Substitutions in a nanobody directed at COP9 signalosome subunit 7a

A glutamate was the only charged residue in the binding site on COP9 signalosome complex subunit 7a from Neoptera, a largely helical surface rich in leucine and alanine. The binder was a 114-residue nanobody, numbered sequentially rather than by an antibody scheme. All structures and effects described here were computed predictions for the interface, not measurements.

Target sequence: MTNMKDSATTTASSSSNPLEQFVLLAKSAKGAAAMELIRQVLSAPGVHVFGELLDMPNIKELENGPNINYYRTLKLFAYGTYRQYLENKDQLLELSIAEKKKLQHLTIVTLATKLKVRFL

Starting nanobody: QVQLVETGGGLVQPGGSLRLSCTASGFTLSTYITTWYRQAPGKQRELVAVIYSIFGTTNYTDSVRGRFTISRDNTKNMVYLQMNSLKPEDTAVYYCNVLGNGSWGQGTQVTVSS

Folding the sequences together gives this model.
Amino acid sequence: MTNMKDSATTTASSSSNPLEQFVLLAKSAKGAAAMELIRQVLSAPGVHVFGELLDMPNIKELENGPNINYYRTLKLFAYGTYRQYLENKDQLLELSIAEKKKLQHLTIVTLATKLKVRFL
Amino acid sequence: QVQLVETGGGLVQPGGSLRLSCTASGFTLSTYITTWYRQAPGKQRELVAVIYSIFGTTNYTDSVRGRFTISRDNTKNMVYLQMNSLKPEDTAVYYCNVLGNGSWGQGTQVTVSS
């Protein structure tokens, strides 16, 4: 009869889902680390859904401080459109060319999904 | 996707030390959040340590805090994991990666014999 520990707590699945990596780090990232996570997730290849990260407490804390532009920009990538970016630039991070392209692609998918739901 | 190479693994006694190295080709590690993960046989890969890119802030999973140190040498484009006071439960294949990369290297085996 072994007396081995009956569980080893894994801190998170380390699968090929790159948003999971950001969510895992966000559990303990505060201040500058949280801002850096947001900056890097916006440009991260293969990350196209942002709602889980946006809802993390340490990320939400940015909404209540001087770095709210990070929170607003992540929210824009989660639920917004490229048009909203153009209309609200003063309240958002300055986006790189790659980040703008990503937001434009996300916008097309969002609008296409809305059109599909409307016709069904 | 980017390629990273892990080295420095080996067999050590409990209480021993190892230093793992992570190198990258084709990009600069210092611009990315860099992580170490480990995977024991039959277990899911788990986060061990992180080093952030701007100020070099570090963080660790609770089971290694105080024993492991992640560090970076930007002139060599390398990230390290210094592992001290090693325990049998640290036995795993260790992987480094940059945050958001879905491709994993072969890793480096660390075995702590009891």
């Amino acid at each position: 009869m072994t007396n081995m520990k009956d569980s080893a707590t894994t801190t998170a699945s380390s699968s090929s889902n790159p948003l999971e990596q950001f969510v895992l780090l966000a559990k303990s990232a505060k201040g500058a680390a949280a801002m850096e996570l947001i900056r890097q997730v916006l440009s991260a290849p293969g990350v196209h859904v942002f709602g889980e990260l946006l809802d993390m407490p340490n990320i939400k804390e940015l909404e209540n401080g001087p770095n709210i532009n990070y929170y607003r920009t992540l929210k824009l990538f989660a639920y917004g459109t490229y048009r909203q970016y153009l209309e609200n630039k003063d309240q958002l991070l300055e986006l790189s060319i790659a980040e703008k392209k990503k937001l434009q692609h996300l916008t097309i998918v969002t609008l296409a999904t809305k059109l599909k739901v409307r016709f069904l | 996707q980017v390629q990273l190479v892990e080295t420095g693994g080996g067999l050590v006694q409990p209480g021993g030390s190892l230093r793992l190295s992570c190198t990258a080709s084709g990009f600069t590690l210092s611009t990315y959040i860099t992580t170490w993960y480990r995977q024991a046989p039959g277990k899911q890969r788990e986060l061990v340590a992180v080093i952030y890119s701007i100020f070099g802030t570090t963080n660790y999973t609770d089971s290694v805090r105080g024993r492991f140190t992640i560090s970076r040498d930007n002139t060599k484009n390398m990230v390290y994991l210094q592992m001290n006071s090693l325990k049998p439960e640290d036995t795993a294949v260790y992987y480094c990666n940059v945050l958001g990369n879905g491709s994993w290297g072969q890793g480096t085996q660390v075995t702590v014999s009891s």

Each mutant was compared with the parent sequence, meaning the best design up to that point. Substitutions were always in the binder and were discarded unless noted.

Y52H replaced a CDR2 tyrosine that lay against target A33, E36 and L37. In silico, it lowered predicted affinity. The histidine left A33, reached target L25 and hydrogen-bonded to Q40, while the binder shifted and its I33 lost target E36 and L37. The smaller, more polar ring probably filled the site less well.

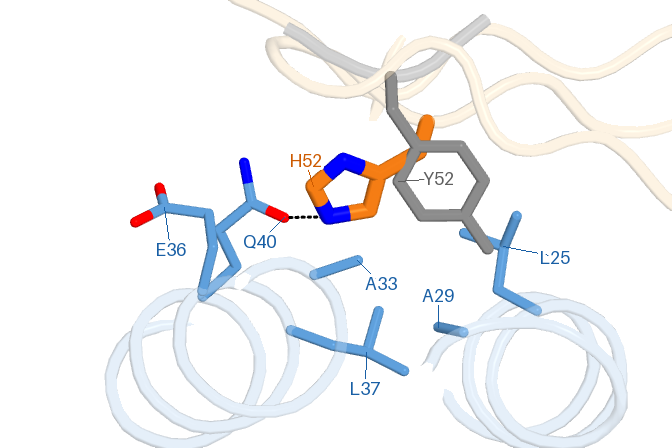
Y52H near target L25, A33, E36, L37 and Q40, with the old side chain gray, the new one orange and target residues blue. The close-ups each come from a single predicted structure, whose polar contacts are dashed; the text follows the consensus of the predictions, so the two can differ.

L99P changed a CDR3 leucine that touched target Q21, F22 and L25. Here, predicted binding improved, and the mutant became the parent sequence. Proline kept F22 and L25, and binder T35 and Y37 gained contact with target L25 and L24, respectively, although Y52 lost target L37. The compact, rigid ring may have let the nanobody settle closer to the leucines.

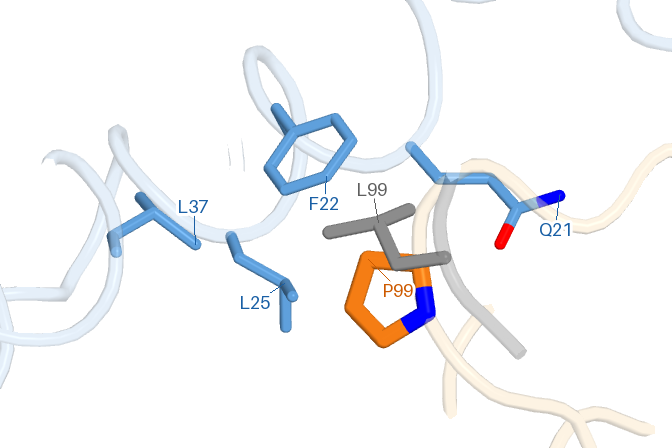
L99P with target Q21, F22, L25 and L37.

Y52N altered the tyrosine, now resting on target A33 and E36. This variant was predicted to bind far less strongly. The nanobody adopted a different pose, with asparagine against target L25, suggesting that a short amide could not hold CDR2 in place.

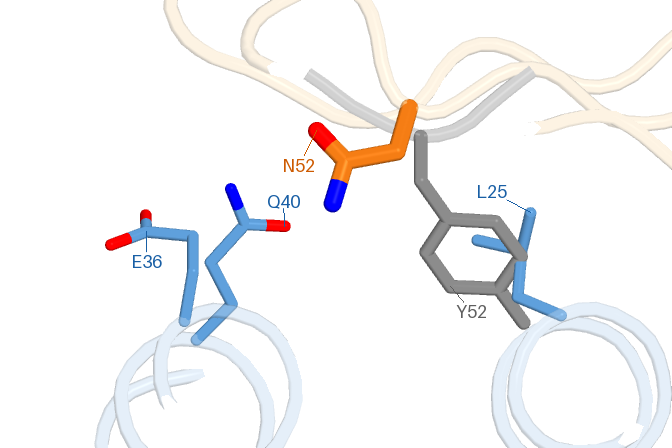
Y52N with target L25, E36 and Q40, the old binder overlaid on the new pose.

N59Y replaced a CDR2 asparagine hydrogen-bonded to target S28. Swapping in tyrosine left predicted affinity about the same. The pose shifted and the ring leaned on S28, so packing may have offset the lost bond.

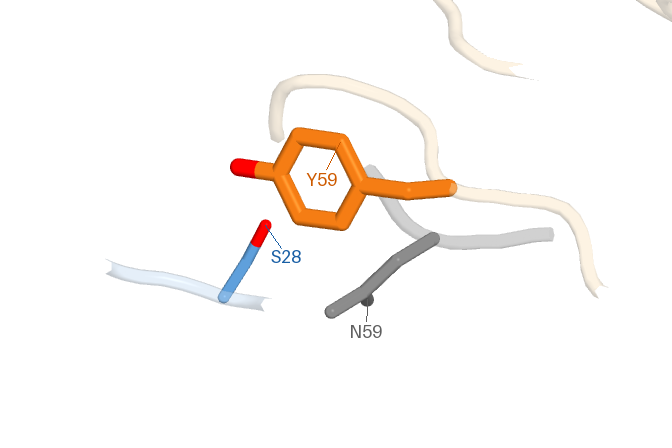
N59Y with target S28.

I33H, I54H and N59S were combined. Binder I33 had packed against target E36, L37 and Q40, I54 against E36, each also forming a backbone hydrogen bond, and N59 had bonded to S28. The mutant was expected to bind far less avidly than the parent sequence. No reliable pose emerged. Losing two nonpolar side chains was a plausible cause, but the substitutions could not be separated.

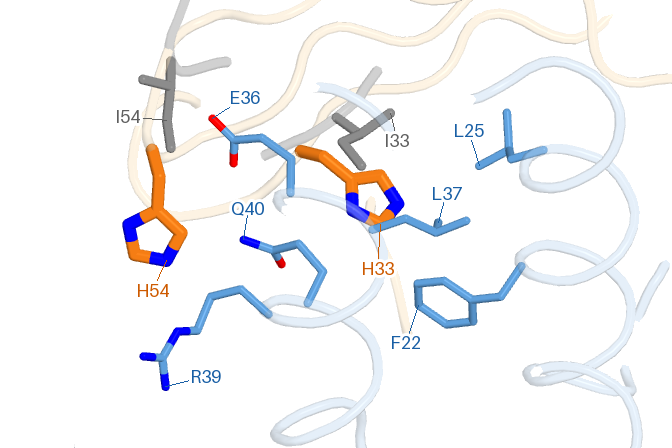
I33H and I54H with target F22, L25, E36, L37 and Q40.

Y52M exchanged the ring on target A33 and E36 for a flexible nonpolar chain. Computed affinity fell. Methionine touched the same residues, so the contacts did not explain the loss; a broad, rigid ring may simply have fitted better.

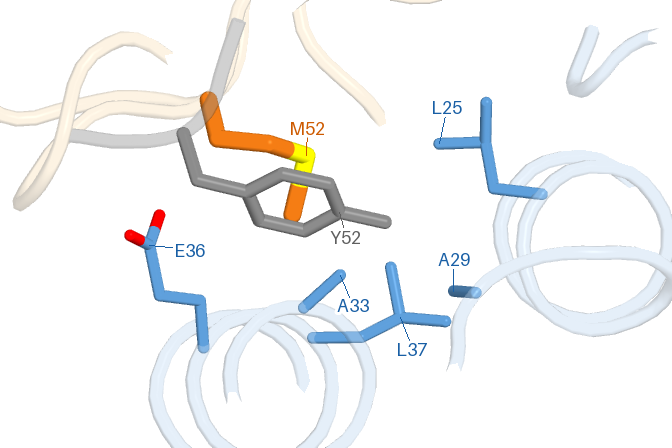
Y52M with target L25, A29, A33, E36 and L37.

I33L substituted an isomer for the CDR1 isoleucine on target E36, L37 and Q40. Modelled binding worsened. Leucine reached target L25 and binder Y32 gained contact with Q40, but position 33 lost E36 and its backbone hydrogen bond to Q40. Shape evidently mattered as well as hydrophobicity.

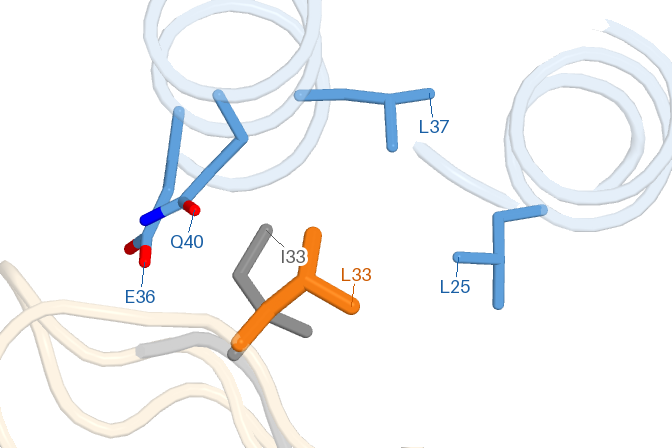
I33L with target L25, E36, L37 and Q40.

V50Y, Y52Q and I54V changed CDR2 residues that contacted target L25, A33 and E36, and E36, respectively. The variant was predicted to bind much less strongly and could not be placed with confidence. Removal of Y52 had been costly before, though crowding at position 50 could also have contributed.

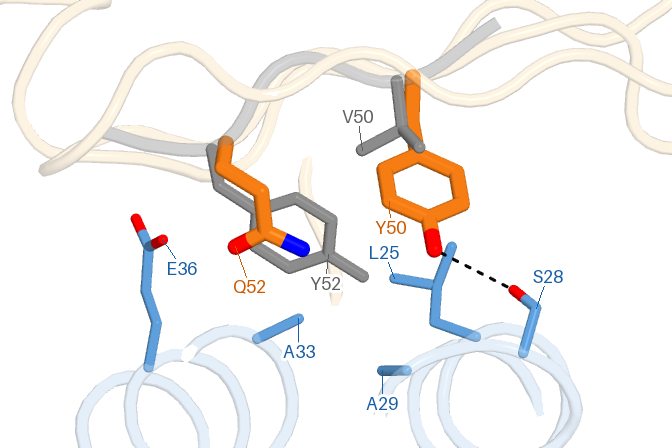
Y52Q and V50Y with target L25, S28, A29, A33 and E36.

T31G removed the side chain of a CDR1 residue whose backbone hydrogen-bonded to target Q40. Introducing glycine left an about equally good predicted binder. The bond persisted, as might be expected of a main-chain interaction.

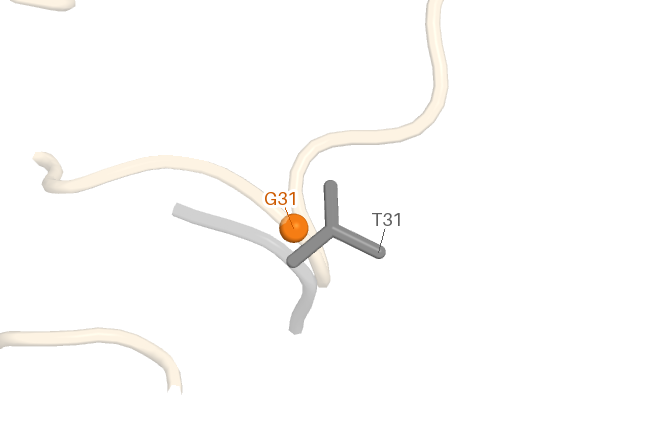
T31G, with no target residue close enough to be drawn.

N97W enlarged a CDR3 residue that only grazed target Q21. The mutant was predicted to bind much less avidly than the parent sequence. Tryptophan did pack against Q21, so the contacts gave no clear explanation, though its bulk may have disturbed the base of the loop.

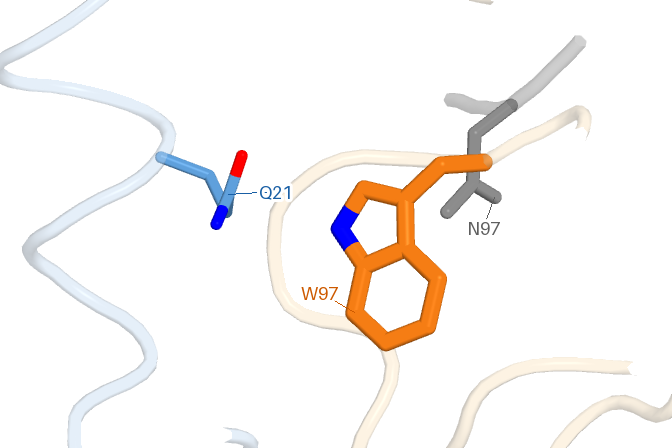
N97W with target Q21.

I33T placed a smaller, polar residue where isoleucine met target E36, L37 and Q40. In silico, predicted affinity dropped sharply, and no dependable pose was found. Threonine retained the branching near the backbone, so the position apparently needed isoleucine's nonpolar bulk as well.

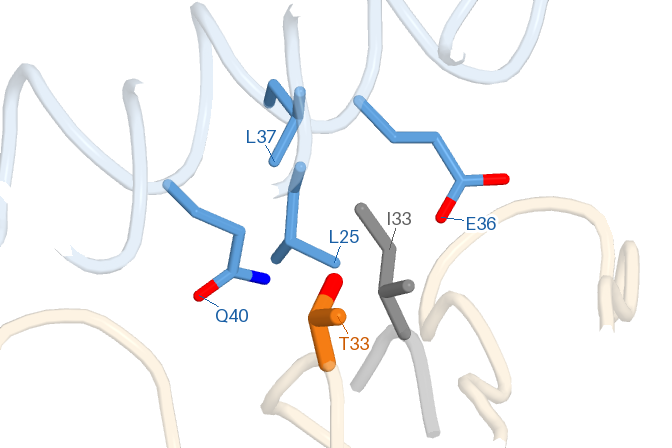
I33T with target L25, E36, L37 and Q40.

Y32F, P99T and G100A were made together. Binder Y32 had brushed target Q40, P99 had packed on F22 and L25, and G100 had lain loosely by P18, Q21 and F22. For this combination, predicted binding declined. The pose shifted, threonine added target Q21, and alanine made only glancing contacts, including A44 and P45. Replacing both proline and glycine may have reshaped CDR3.

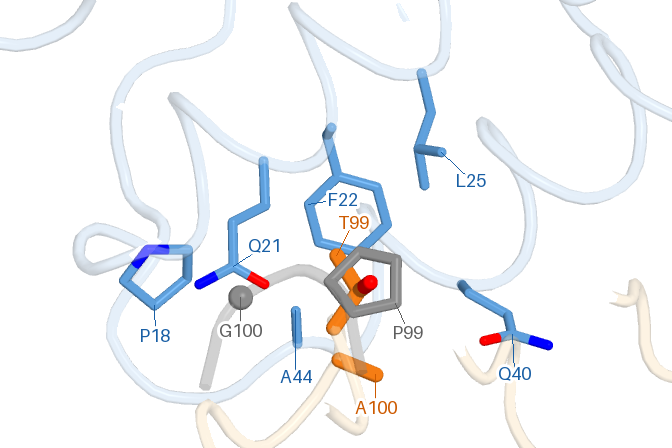
P99T and G100A with target P18, Q21, F22, L25, Q40 and A44.

F55R replaced a CDR2 phenylalanine resting on target A32. The variant was predicted to bind more strongly and became the parent sequence. Arginine hardly touched A32, but binder Y52 regained target L37. A charged residue may have suited this edge of the site, although no salt bridge appeared to account for the gain.

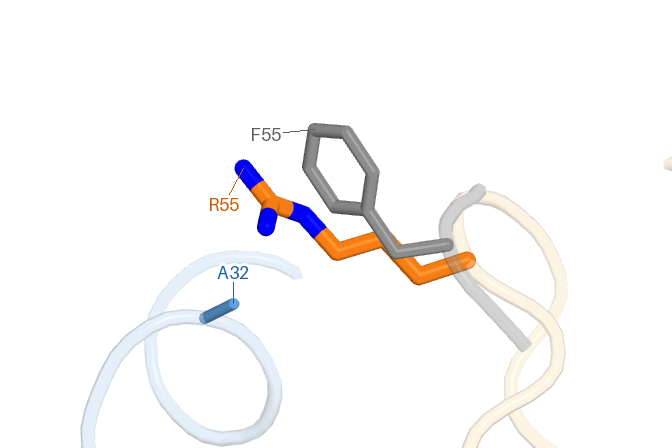
F55R with target A32.

N59I, P99I and N101T altered binder residues that, respectively, skimmed target S28, packed on F22 and L25, and formed a backbone hydrogen bond to Q21. Swapping them in gave a much weaker predicted binder. The pose shifted, position 101 lost steady contact and Y52 left target L37. New contacts with target Q21 from I99 and N97 apparently did not compensate, and no single substitution could be blamed.

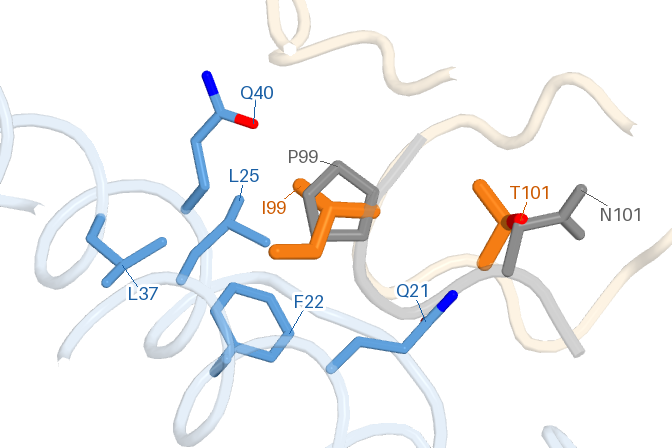
P99I and N101T with target Q21, F22, L25, L37 and Q40.

Y32R, I54V and T57E changed a tyrosine that grazed target Q40, an isoleucine on E36 and a threonine without stable contact. The mutant was expected to bind more avidly than the parent sequence, and all three substitutions were retained. In a shifted pose, R32 hydrogen-bonded to target Q40, E57 to the backbone of target A33, and the G100 backbone to target Q21, while V54 preserved the E36 contacts. The added bonds plausibly explained the gain, but none was isolated.

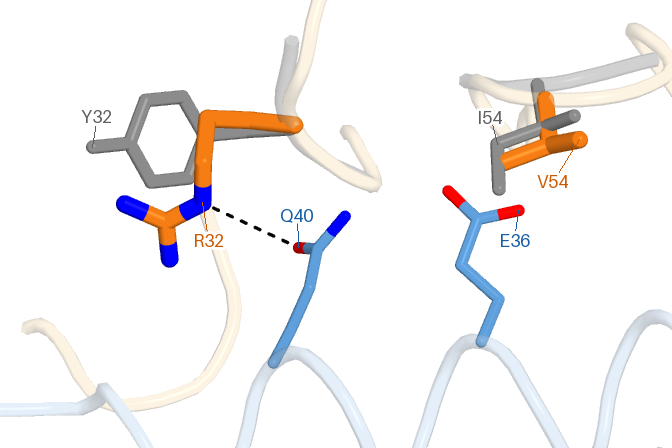
I54V and Y32R with target E36 and Q40.

T31S, P99T and G100F affected the binder's backbone bond to target Q40, its packing on F22 and L25, and its backbone bond to Q21, respectively. Computed affinity fell steeply. S31 kept its bond, but the pose shifted: T99 lost target L25, F100 moved to target P45 and R32 released Q40, although binder Y37 gained Q21. Since position 31 had tolerated glycine, the CDR3 changes were the likelier cause.

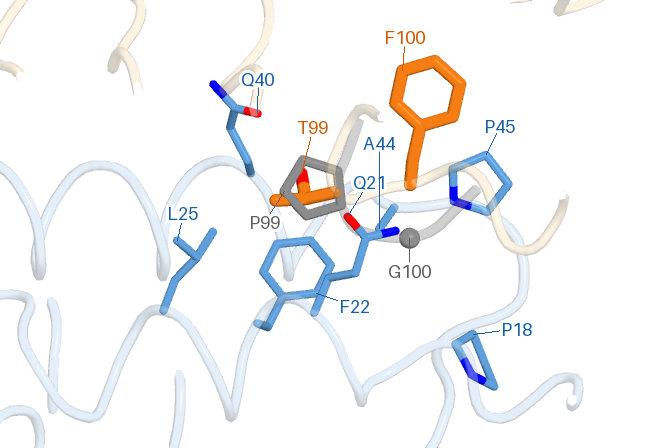
P99T and G100F with target P18, Q21, F22, L25, Q40, A44 and P45.

Y52N was tested in the newer background, where tyrosine covered target A33, E36 and L37. Modelled binding again became far worse. Asparagine touched target L25 and bonded to Q40, but the binder shifted and both T31 and R32 lost their bonds to Q40. The tyrosine therefore seemed to help position CDR1 too.

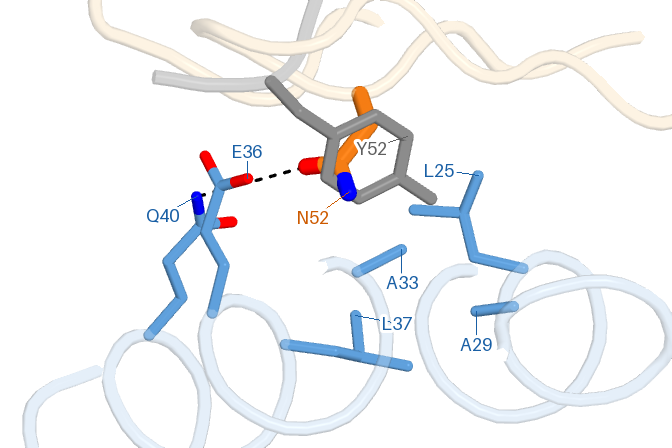
Y52N with target L25, A29, A33, E36, L37 and Q40.

V50A, Y52L and S53K replaced a valine on target L25, the tyrosine on A33, E36 and L37, and a serine hydrogen-bonded twice to E36. The variant was expected to bind far less strongly. The pose shifted, A50 scarcely reached target L25, L52 lost L37, and K53 packed on E36 without hydrogen bonding despite its opposite charge. Binder T31, R55 and P99 also lost contacts, suggesting that the combination loosened the whole interface.

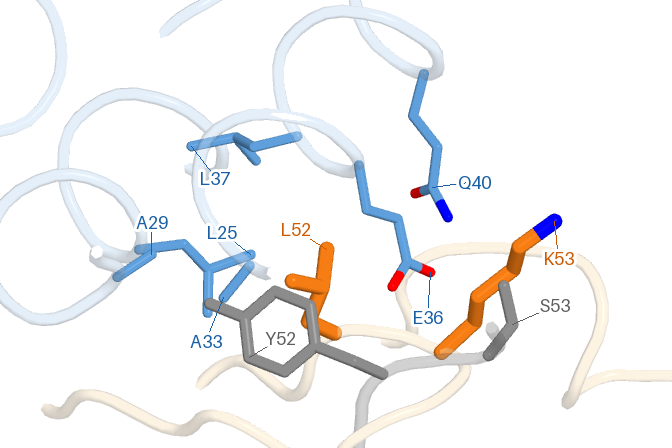
Y52L and S53K with target L25, A29, A33, E36, L37 and Q40.

I33W, P99A and G100Y changed the binder residues on target E36, L37 and Q40, on F22 and L25, and on Q21, respectively. Introducing them left a far weaker predicted binder with no credible pose. Two large rings may have crowded the interface, but their effects could not be distinguished from the loss of proline.

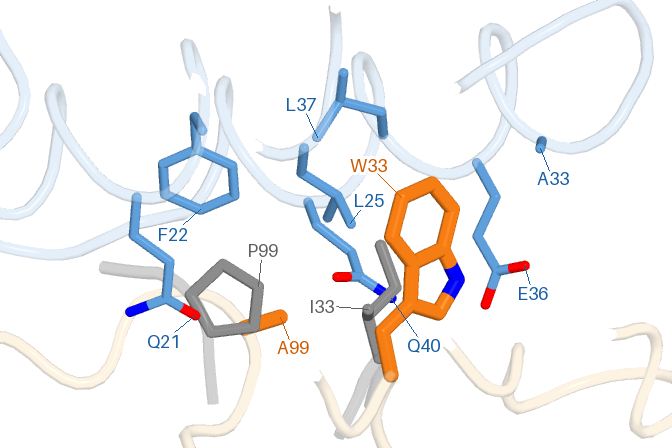
I33W and P99A with target Q21, F22, L25, A33, E36, L37 and Q40.

The best design overall carried Y32R, I54V, F55R, T57E and L99P. It was predicted to bind far better than the starting nanobody, with a confidently modelled interface.

Final sequence: QVQLVETGGGLVQPGGSLRLSCTASGFTLSTRITTWYRQAPGKQRELVAVIYSVRGETNYTDSVRGRFTISRDNTKNMVYLQMNSLKPEDTAVYYCNVPGNGSWGQGTQVTVSS

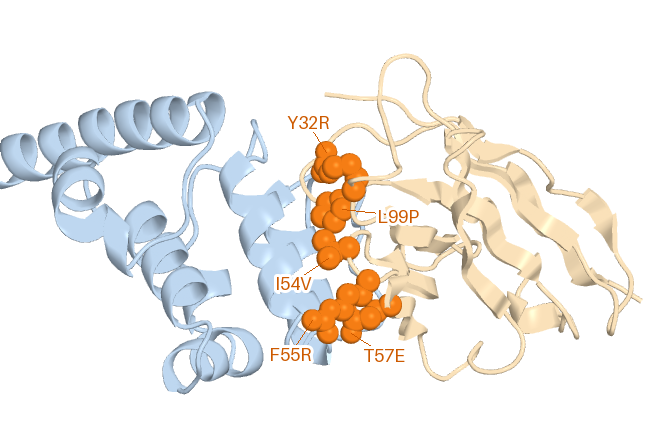
The final complex, with the target pale blue, the binder pale orange and side chains that differ from the start as orange spheres.

Overall, the predictions favored close nonpolar packing bordered by hydrogen bonds. Target A33, E36, L37 and Q40 were best matched by a broad tyrosine ring at binder position 52 and isoleucine at 33, and every replacement of either fared worse. Target F22, L24 and L25 were covered by a compact proline at 99 together with binder T35, Y37, L47 and V50. Target E36 hydrogen-bonded to S53 and the backbone at 54, Q40 to R32 and the backbone at 31 and 33, and Q21 to the backbone at 100 and 101.

At the rim, the predictions favored arginine at binder position 55 and, as a group, R32, V54 and E57, while 31 tolerated glycine and 59 tyrosine. They argued against smaller or more polar residues at 33 and 52 and against tryptophan at 97. Replacing P99 or G100 was also disfavored, although that evidence came only from combined substitutions.